# Shaping a nanobody against a Chloroflexota monooxygenase

The target is an antibiotic biosynthesis monooxygenase from a Chloroflexota bacterium, or possibly one domain of it. The binder is a 112-residue nanobody.

Target sequence: MAEVAIVRRVFLLPGREADALAWLHHTEPLRRAAGQTRQFVVRGLIDSHEYQWIQFWRSYEAYDTWRRGPTRADLNDQRGRFMTHEPTRAYDVVE

Starting nanobody: EVQLVESGGGLVQAGGSLRLSCVASGITVSGRFLAWYRQPPGNERDWVATIIKKSRVYADSVKGRFTVSRDNAKNTLYLQMNSLEPEDTATYYCWDFEASIWGQGTLVTVSS

A model of the two together, with the target as the first chain:
């Protein structure tokens, strides 16, 4: 069962940047309880409105269960108040 | 405009119970994403529990002992704490996900 990376480009809404970052931080325990092992939120050096939300999960199965669950669905509804996002990309962690 | 006020803390013997309250104003707690955190003396705030609509998620250290709930009529979030241990000693805070605000905290001390 290989660790996976789940990567999503997000754009934090103007005037809500601090709130969006707090939201990403305070929702992390819910993802950790479901199998997320760590996350990074990185900001673009050229476009400071662009962020990459990089999540590591203990397995794709854990992520897929979370992705389809009601808690994530509810969080997605709230997330739209803080940011817009591009589709998720999933990767095997090979090193 | 948004305020959260915690209460119900105090001194309790190990094995005892307390119920903490977080009274909200400027928002309604119904359907709101809210959390309890705690800060042990000299340490950082640790997550305790989160309530999201119907979902309730707990830190491993409190599962089976603590229950989060809300009373919409009183606009109040509760944390029922049973089988308290000295390691539960902390200032307890509630947090609102949307407004990104904390309450002022209520101190819980659990003696041996």
């Amino acid at each position: 069962m290989a660790e996976v990376a789940i990567v999503r480009r997000v754009f934090l809404l103007p005037g809500r940047e601090a709130d969006a970052l707090a939201w990403l931080h305070h929702t992390e325990p819910l993802r950790r309880a479901a199998g997320q092992t760590r996350q990074f939120v990185v900001r673009g050096l050229i476009d400071s409105h662009e962020y990459q939300w990089i999540q590591f999960w203990r397995s794709y199965e854990a992520y897929d269960t979370w992705r389809r669950g009601p808690t994530r669905a509810d969080l997605n509804d709230q997330r739209g108040r803080f940011m817009t996002h591009e589709p998720t990309r999933a990767y095997d962690v090979v090193e | 405009e948004v305020q959260l006020v915690e209460s119900g803390g105090g001194l309790v013997q190990a094995g005892g119970s307390l119920r903490l309250s977080c009274v909200a104003s400027g928002i309604t707690v119904s359907g709101r994403f809210l959390a309890w955190y705690r800060q042990p003396p000299g340490n950082e705030r640790d997550w305790v529990a989160t309530i999201i609509k119907k979902s309730r998620v707990y830190a491993d250290s409190v599962k089976g002992r603590f229950t989060v709930s809300r009373d919409n009529a009183k606009n109040t979030l509760y944390l029922q704490m049973n089988s308290l241990e000295p390691e539960d000693t902390a200032t307890y805070y509630c947090w609102d996900f949307e407004a990104s605000i904390w309450g002022q905290g209520t101190l819980v001390t659990v003696s041996s």

The site is mostly helical. One stretch of the target runs from D19 to A33 and includes W23, H26 and L30, while another runs from P70 to F82 and includes T71, D74 and R81. The nanobody meets the first mainly with its framework and CDR3, and the second mainly with CDR1 and CDR2. Residues are numbered sequentially along each chain, with no antibody numbering scheme.

Every structure and outcome here is computed, and no binding has been measured. Each mutant is built on and compared with the incumbent, the best design so far.

## 1. K53->A

The nanobody's K53, in CDR2, lies against the target's D74 and forms a salt bridge with it. Trimming it to alanine is predicted to be damaging.

A53 only grazes D74. The backbone of neighboring K54 picks up a hydrogen bond to that aspartate, but this apparently cannot replace the lysine's reach and charge.

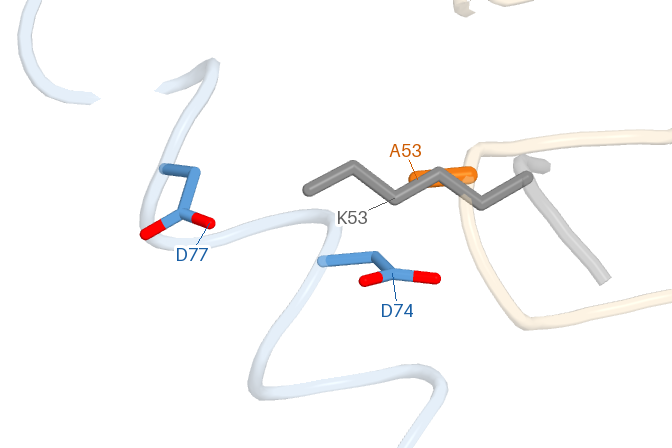
K53->A beside target D74 and D77, with the old side chain in gray, the new one in orange and the target's residues in blue. In every panel, a dashed line is a polar contact in that particular model; some don't hold up in repeat predictions, and the text doesn't count them.

## 2. S55->V, W95->P and F97->V

In CDR2, S55 hydrogen bonds to the target's T71. In CDR3, W95 rests on target A22 and H26, and F97 on W23, H26 and T27. Together, the swaps are predicted to be severely damaging.

No reliable binding pose emerges. Losing a hydroxyl and two aromatic side chains could explain that, as could proline's backbone constraint, but the causes cannot be separated.

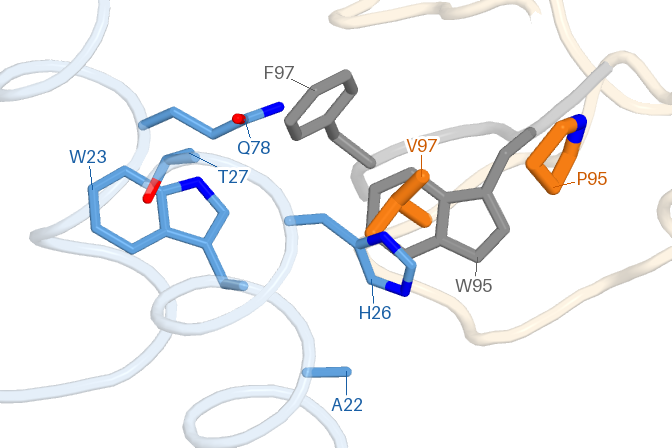
F97->V and W95->P, laid onto the earlier design's pose, near target A22, W23, H26, T27 and Q78.

## 3. V57->F

V57, in CDR2, makes a hydrophobic contact with the target's L30. The prediction for phenylalanine here is a damaging one.

The ring touches L30 and extends to T71, while the nanobody's S55 loses its hydrogen bond to T71. The extra bulk probably disturbs the neighboring fit.

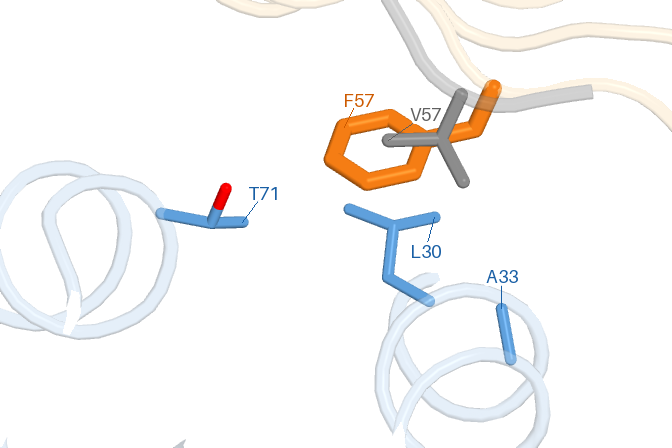
V57->F with target L30, A33 and T71.

## 4. I52->V, R56->K and F97->Y

In CDR2, I52 sits against the target's D74 and L75, and R56 has no lasting target contact. F97 covers target W23, H26 and T27. This combination is predicted to be advantageous, and the mutant becomes the incumbent.

V52 touches only D74, and K56 remains uninvolved. Y97 gives up W23, keeps H26 and T27, and hydrogen bonds to the H26 backbone. The nanobody's Y37 also bonds to that backbone, and the backbone of K53 bonds to D74. These polar contacts may explain the gain, though no single swap can claim it.

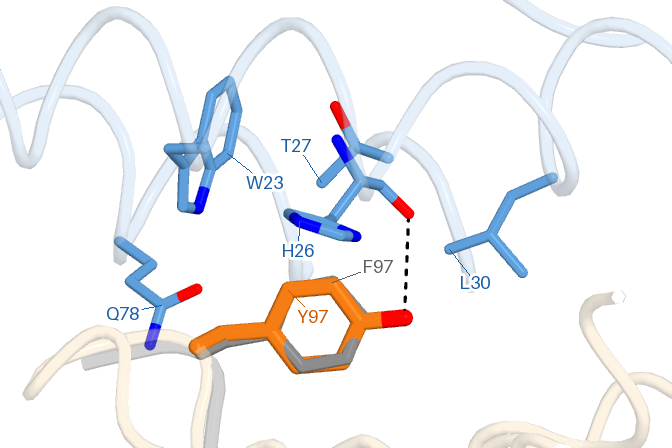
F97->Y among target W23, H26, T27, L30 and Q78.

## 5. S55->D

S55 nestles against the target's T71 and hydrogen bonds to it. Aspartate in its place is predicted to be highly damaging.

The model finds no convincing pose. A plausible reason is that a larger, negatively charged side chain is unwelcome so near the target's acidic D74.

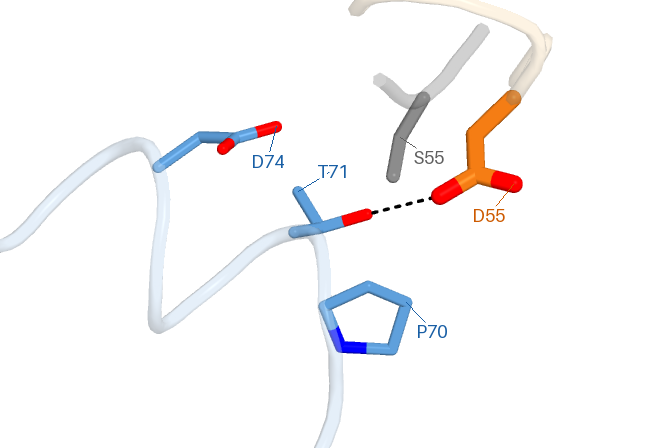
S55->D near target P70, T71 and D74.

## 6. F33->L

F33, in CDR1, presses against the target's D74, L75 and Q78. Leucine keeps the position hydrophobic, and the swap is predicted to be severely damaging.

L33 retains L75 and Q78 but loses D74. Hydrophobicity alone seems insufficient, perhaps because a flat ring covers this helix better than a branched chain.

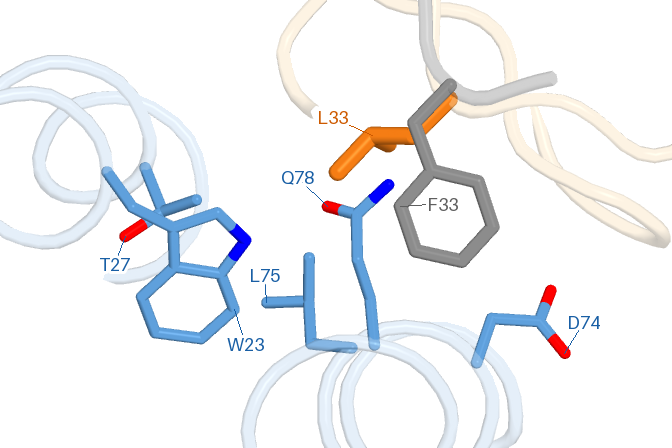
F33->L with target W23, T27, D74, L75 and Q78.

## 7. Y97->G

Y97 lies on the target's H26 and T27 and hydrogen bonds to the H26 backbone. Removing its side chain is predicted to be damaging.

G97 merely brushes target F82. The nanobody's F33 leaves D74 and L75 for W23, H26 and T27, and Y37 loses its bond to the H26 backbone. F33 appears to move into the vacancy, suggesting that a ring at 97 also keeps its neighbors in place.

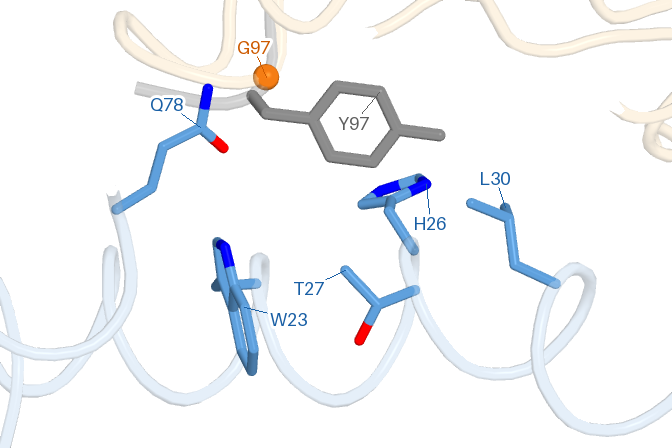
Y97->G with target W23, H26, T27, L30 and Q78.

## 8. V52->R, S55->T and V57->I

These CDR2 swaps replace V52, which touches the target's D74, S55, which bonds to T71, and V57, which touches L30. As a set, they are predicted to be very damaging.

There is no trustworthy pose to inspect. Each swap enlarges a side chain, so crowding is possible, but none can be singled out.

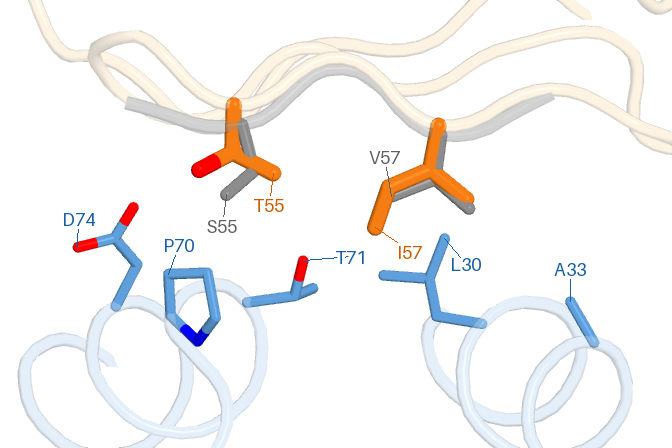
V57->I and S55->T, laid onto the earlier design's pose, near target L30, A33, P70, T71 and D74.

## 9. K54->S

K54, in CDR2, makes only glancing contact with the target's D74. Serine here is predicted to be advantageous, so it joins the incumbent.

S54 hydrogen bonds to D74 through both its backbone and its side chain. A compact donor probably meets the carboxylate more readily than a long, flexible lysine, despite lacking the complementary charge.

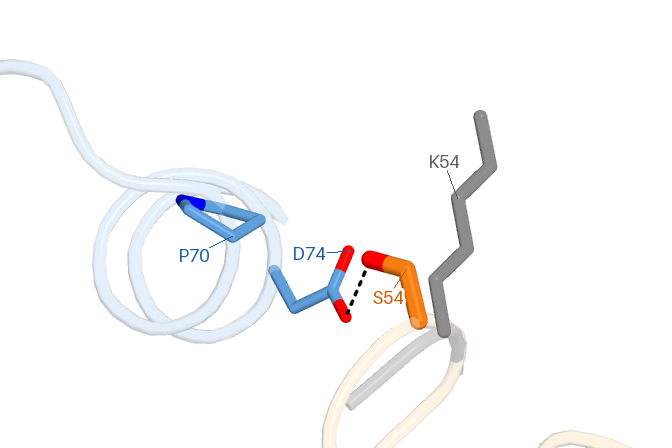
K54->S beside target P70 and D74.

## 10. V57->T

Threonine has nearly the shape of V57, which rests on the target's L30, but trades a methyl for a hydroxyl. The predicted effect is severely damaging.

T57 loses L30 and only skims A33 and T71. The nanobody's K53 also exchanges its backbone bond to D74 for a salt bridge. With size almost unchanged, the likely problem is polarity where L30 needs a hydrophobic partner.

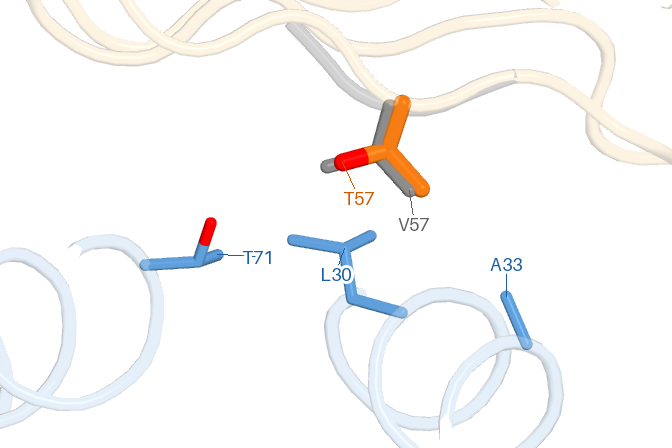
V57->T with target L30, A33 and T71.

## 11. V52->A, K53->R and S55->D

V52 touches the target's D74, and S55 touches and bonds to T71. K53 lies against D74, bonds to it through the backbone, and now forms a salt bridge with target D77. Changing all three is predicted to be highly damaging.

A52 hardly reaches D74. R53 keeps the lysine's contacts and adds a salt bridge to D74, while D55 still bonds to T71. Over in CDR3, S100 loses its bond to target D19. S55->D is a suspect, given its earlier result alone, and the added salt bridge does not rescue the combination.

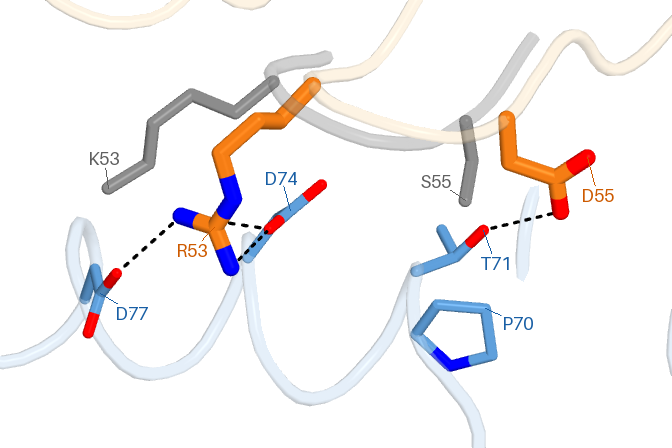
K53->R and S55->D near target P70, T71, D74 and D77.

## 12. K53->G

Glycine removes the side chain with which K53 leans on the target's D74 and pairs with D77. This is predicted to be severely damaging.

The nanobody no longer settles into a dependable pose. As with alanine, a positive charge beside the aspartates is gone, and glycine may also loosen a loop whose backbone bonds to D74.

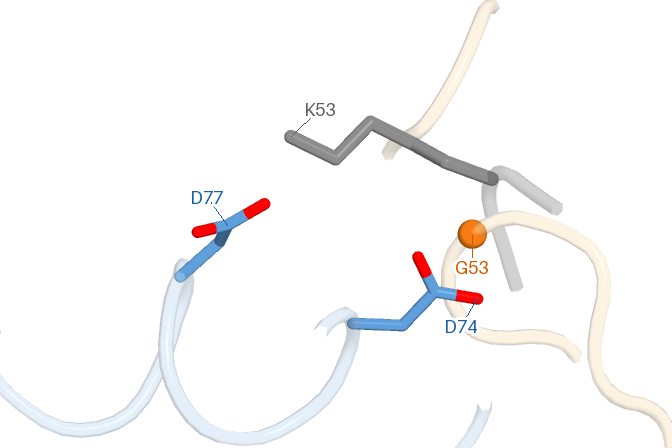
K53->G beside target D74 and D77.

## 13. F33->S

Serine replaces the ring that spans the target's D74, L75 and Q78. The mutant's predicted outcome is damaging.

S33 scarcely touches L75. The nanobody's V52 gains contact with T71, and S100 loses its bond to D19. The missing ring is again the likely cause, although the contacts do not explain why leucine's penalty was larger.

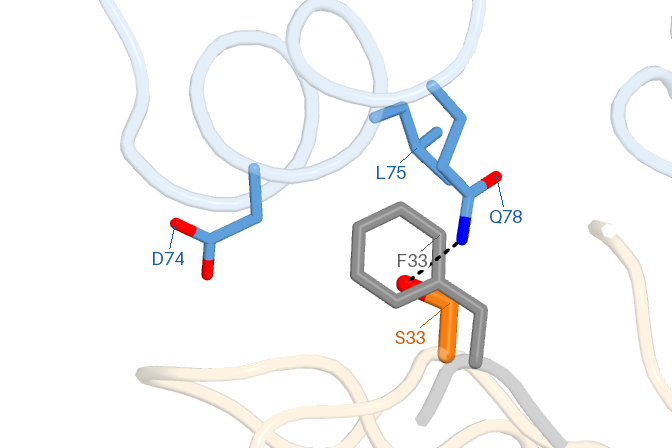
F33->S with target D74, L75 and Q78.

## 14. S55->T, E98->M and S100->L

S55 bonds to the target's T71. In CDR3, E98 forms a salt bridge with target R81, and S100 hydrogen bonds to D19. Jointly, the swaps are predicted to be very damaging.

T55 just grazes P70 and T71, M98 lies on Q78, and L100 touches D19 and F82. The original polar bonds at these positions are gone, and nanobody F33, K53 and W95 all shift their contacts. Nonpolar contact seems a poor exchange here, though the blame cannot be divided.

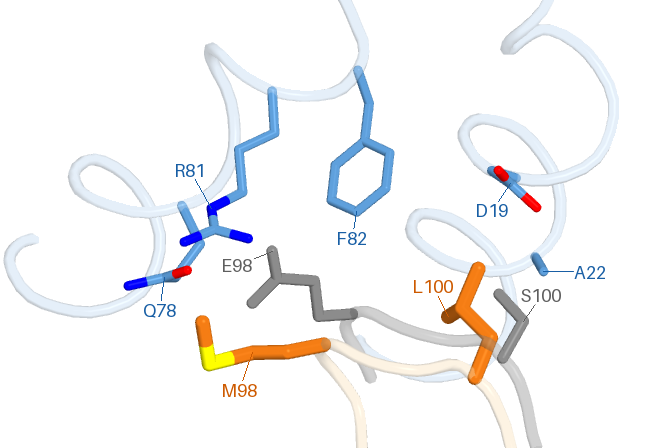
E98->M and S100->L near target D19, A22, Q78, R81 and F82.

## 15. S100->F

This swap puts a large ring in place of the hydroxyl that bonds to the target's D19. It is predicted to be tolerated, with about the same result, and the incumbent keeps its serine.

F100 spreads across target D19, A22, W23 and F82. Meanwhile the nanobody's W95 loses A22, and E98 no longer rests against R81. The gains and losses may simply cancel.

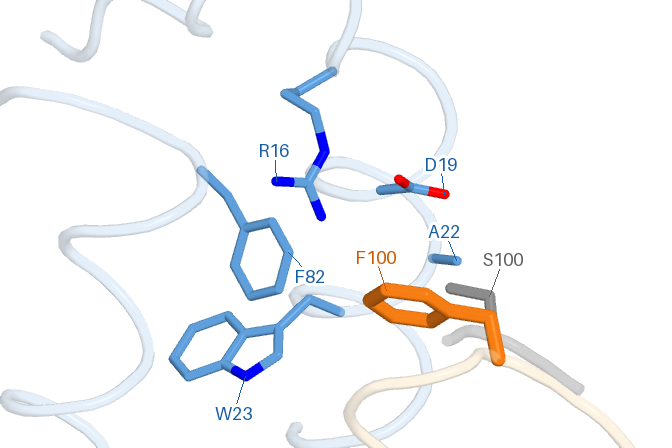
S100->F among target R16, D19, A22, W23 and F82.

## 16. V57->L

Leucine lengthens the side chain that meets the target's L30 while keeping it nonpolar. Damaging is the prediction for this swap.

L57 touches T71 and leaves L30. Together with phenylalanine and threonine, this suggests that the position needs both valine's compact shape and its hydrophobicity.

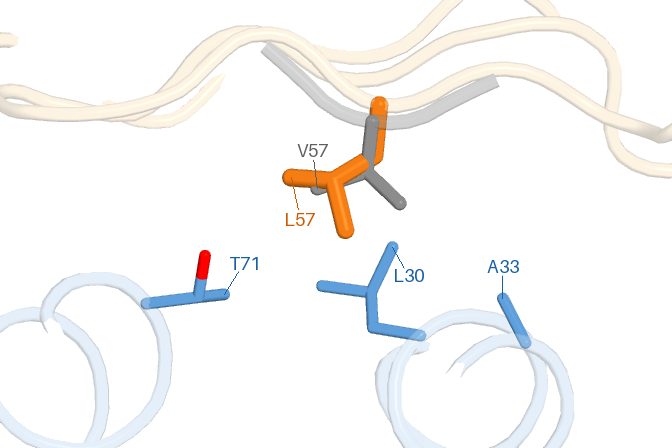
V57->L with target L30, A33 and T71.

## 17. S54->H

S54 hydrogen bonds to the target's D74 through backbone and side chain. Histidine is predicted to be advantageous, and this mutant takes over as the incumbent.

H54 preserves both kinds of bond and also lies against D74, while K53 stops doing so. The imidazole probably helps by combining a donor with a broader contact surface.

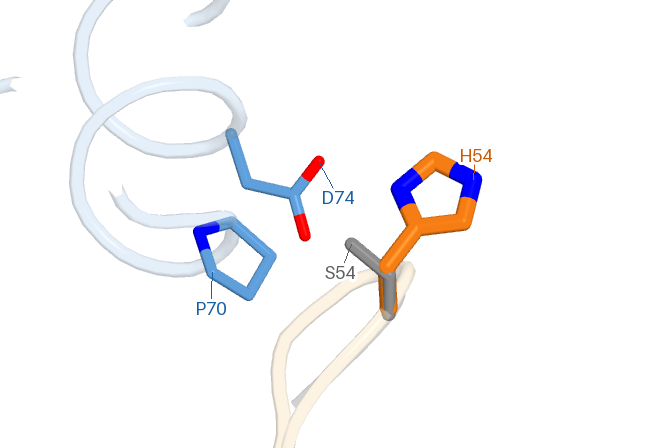
S54->H beside target P70 and D74.

## The resulting design

Mutant 17 is the best overall. It carries I52->V, R56->K, F97->Y and K54->H, the last by way of serine. It is predicted to be a large improvement on the start, with a confidently modelled interface.

Final nanobody: EVQLVESGGGLVQAGGSLRLSCVASGITVSGRFLAWYRQPPGNERDWVATIVKHSKVYADSVKGRFTVSRDNAKNTLYLQMNSLEPEDTATYYCWDYEASIWGQGTLVTVSS

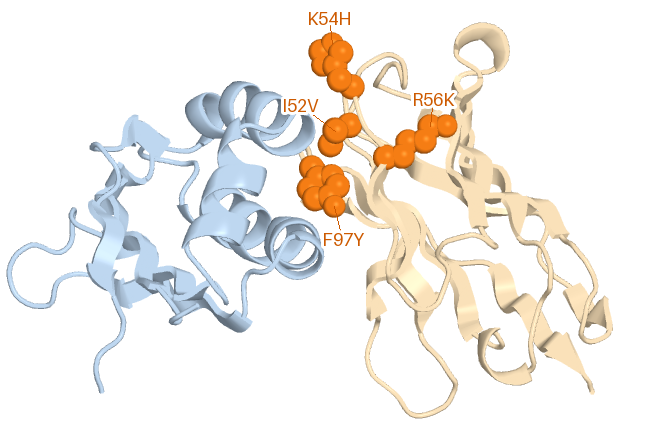
The whole final complex, with the target in pale blue, the nanobody in pale orange and the side chains that differ from the start as orange spheres.

## What this target wants

Around the target's D74, the predictions favor hydrogen bonds from CDR2: the backbones at 53 and 54, plus a side-chain donor at 54, with histidine ahead of serine and serine ahead of lysine. They also favor lysine at 53 over alanine or glycine, although only its backbone bond persists in the final model. Serine at 55 suits target T71.

The preferred packing residues are phenylalanine at 33 against target D74, L75 and Q78, an aromatic at 97 against H26 and T27, and valine at 57 against L30. The nanobody's Y37, W95 and W102 also meet H26, W47 and T50 meet L30, and E98 pairs with R81, but none of these was tested alone. Position 100 accepts either serine or phenylalanine.

The predictions argue against removing the rings at 33 or 97, placing aspartate at 55, and making 57 larger or polar. Extra contacts appear to help only when the surrounding fit survives.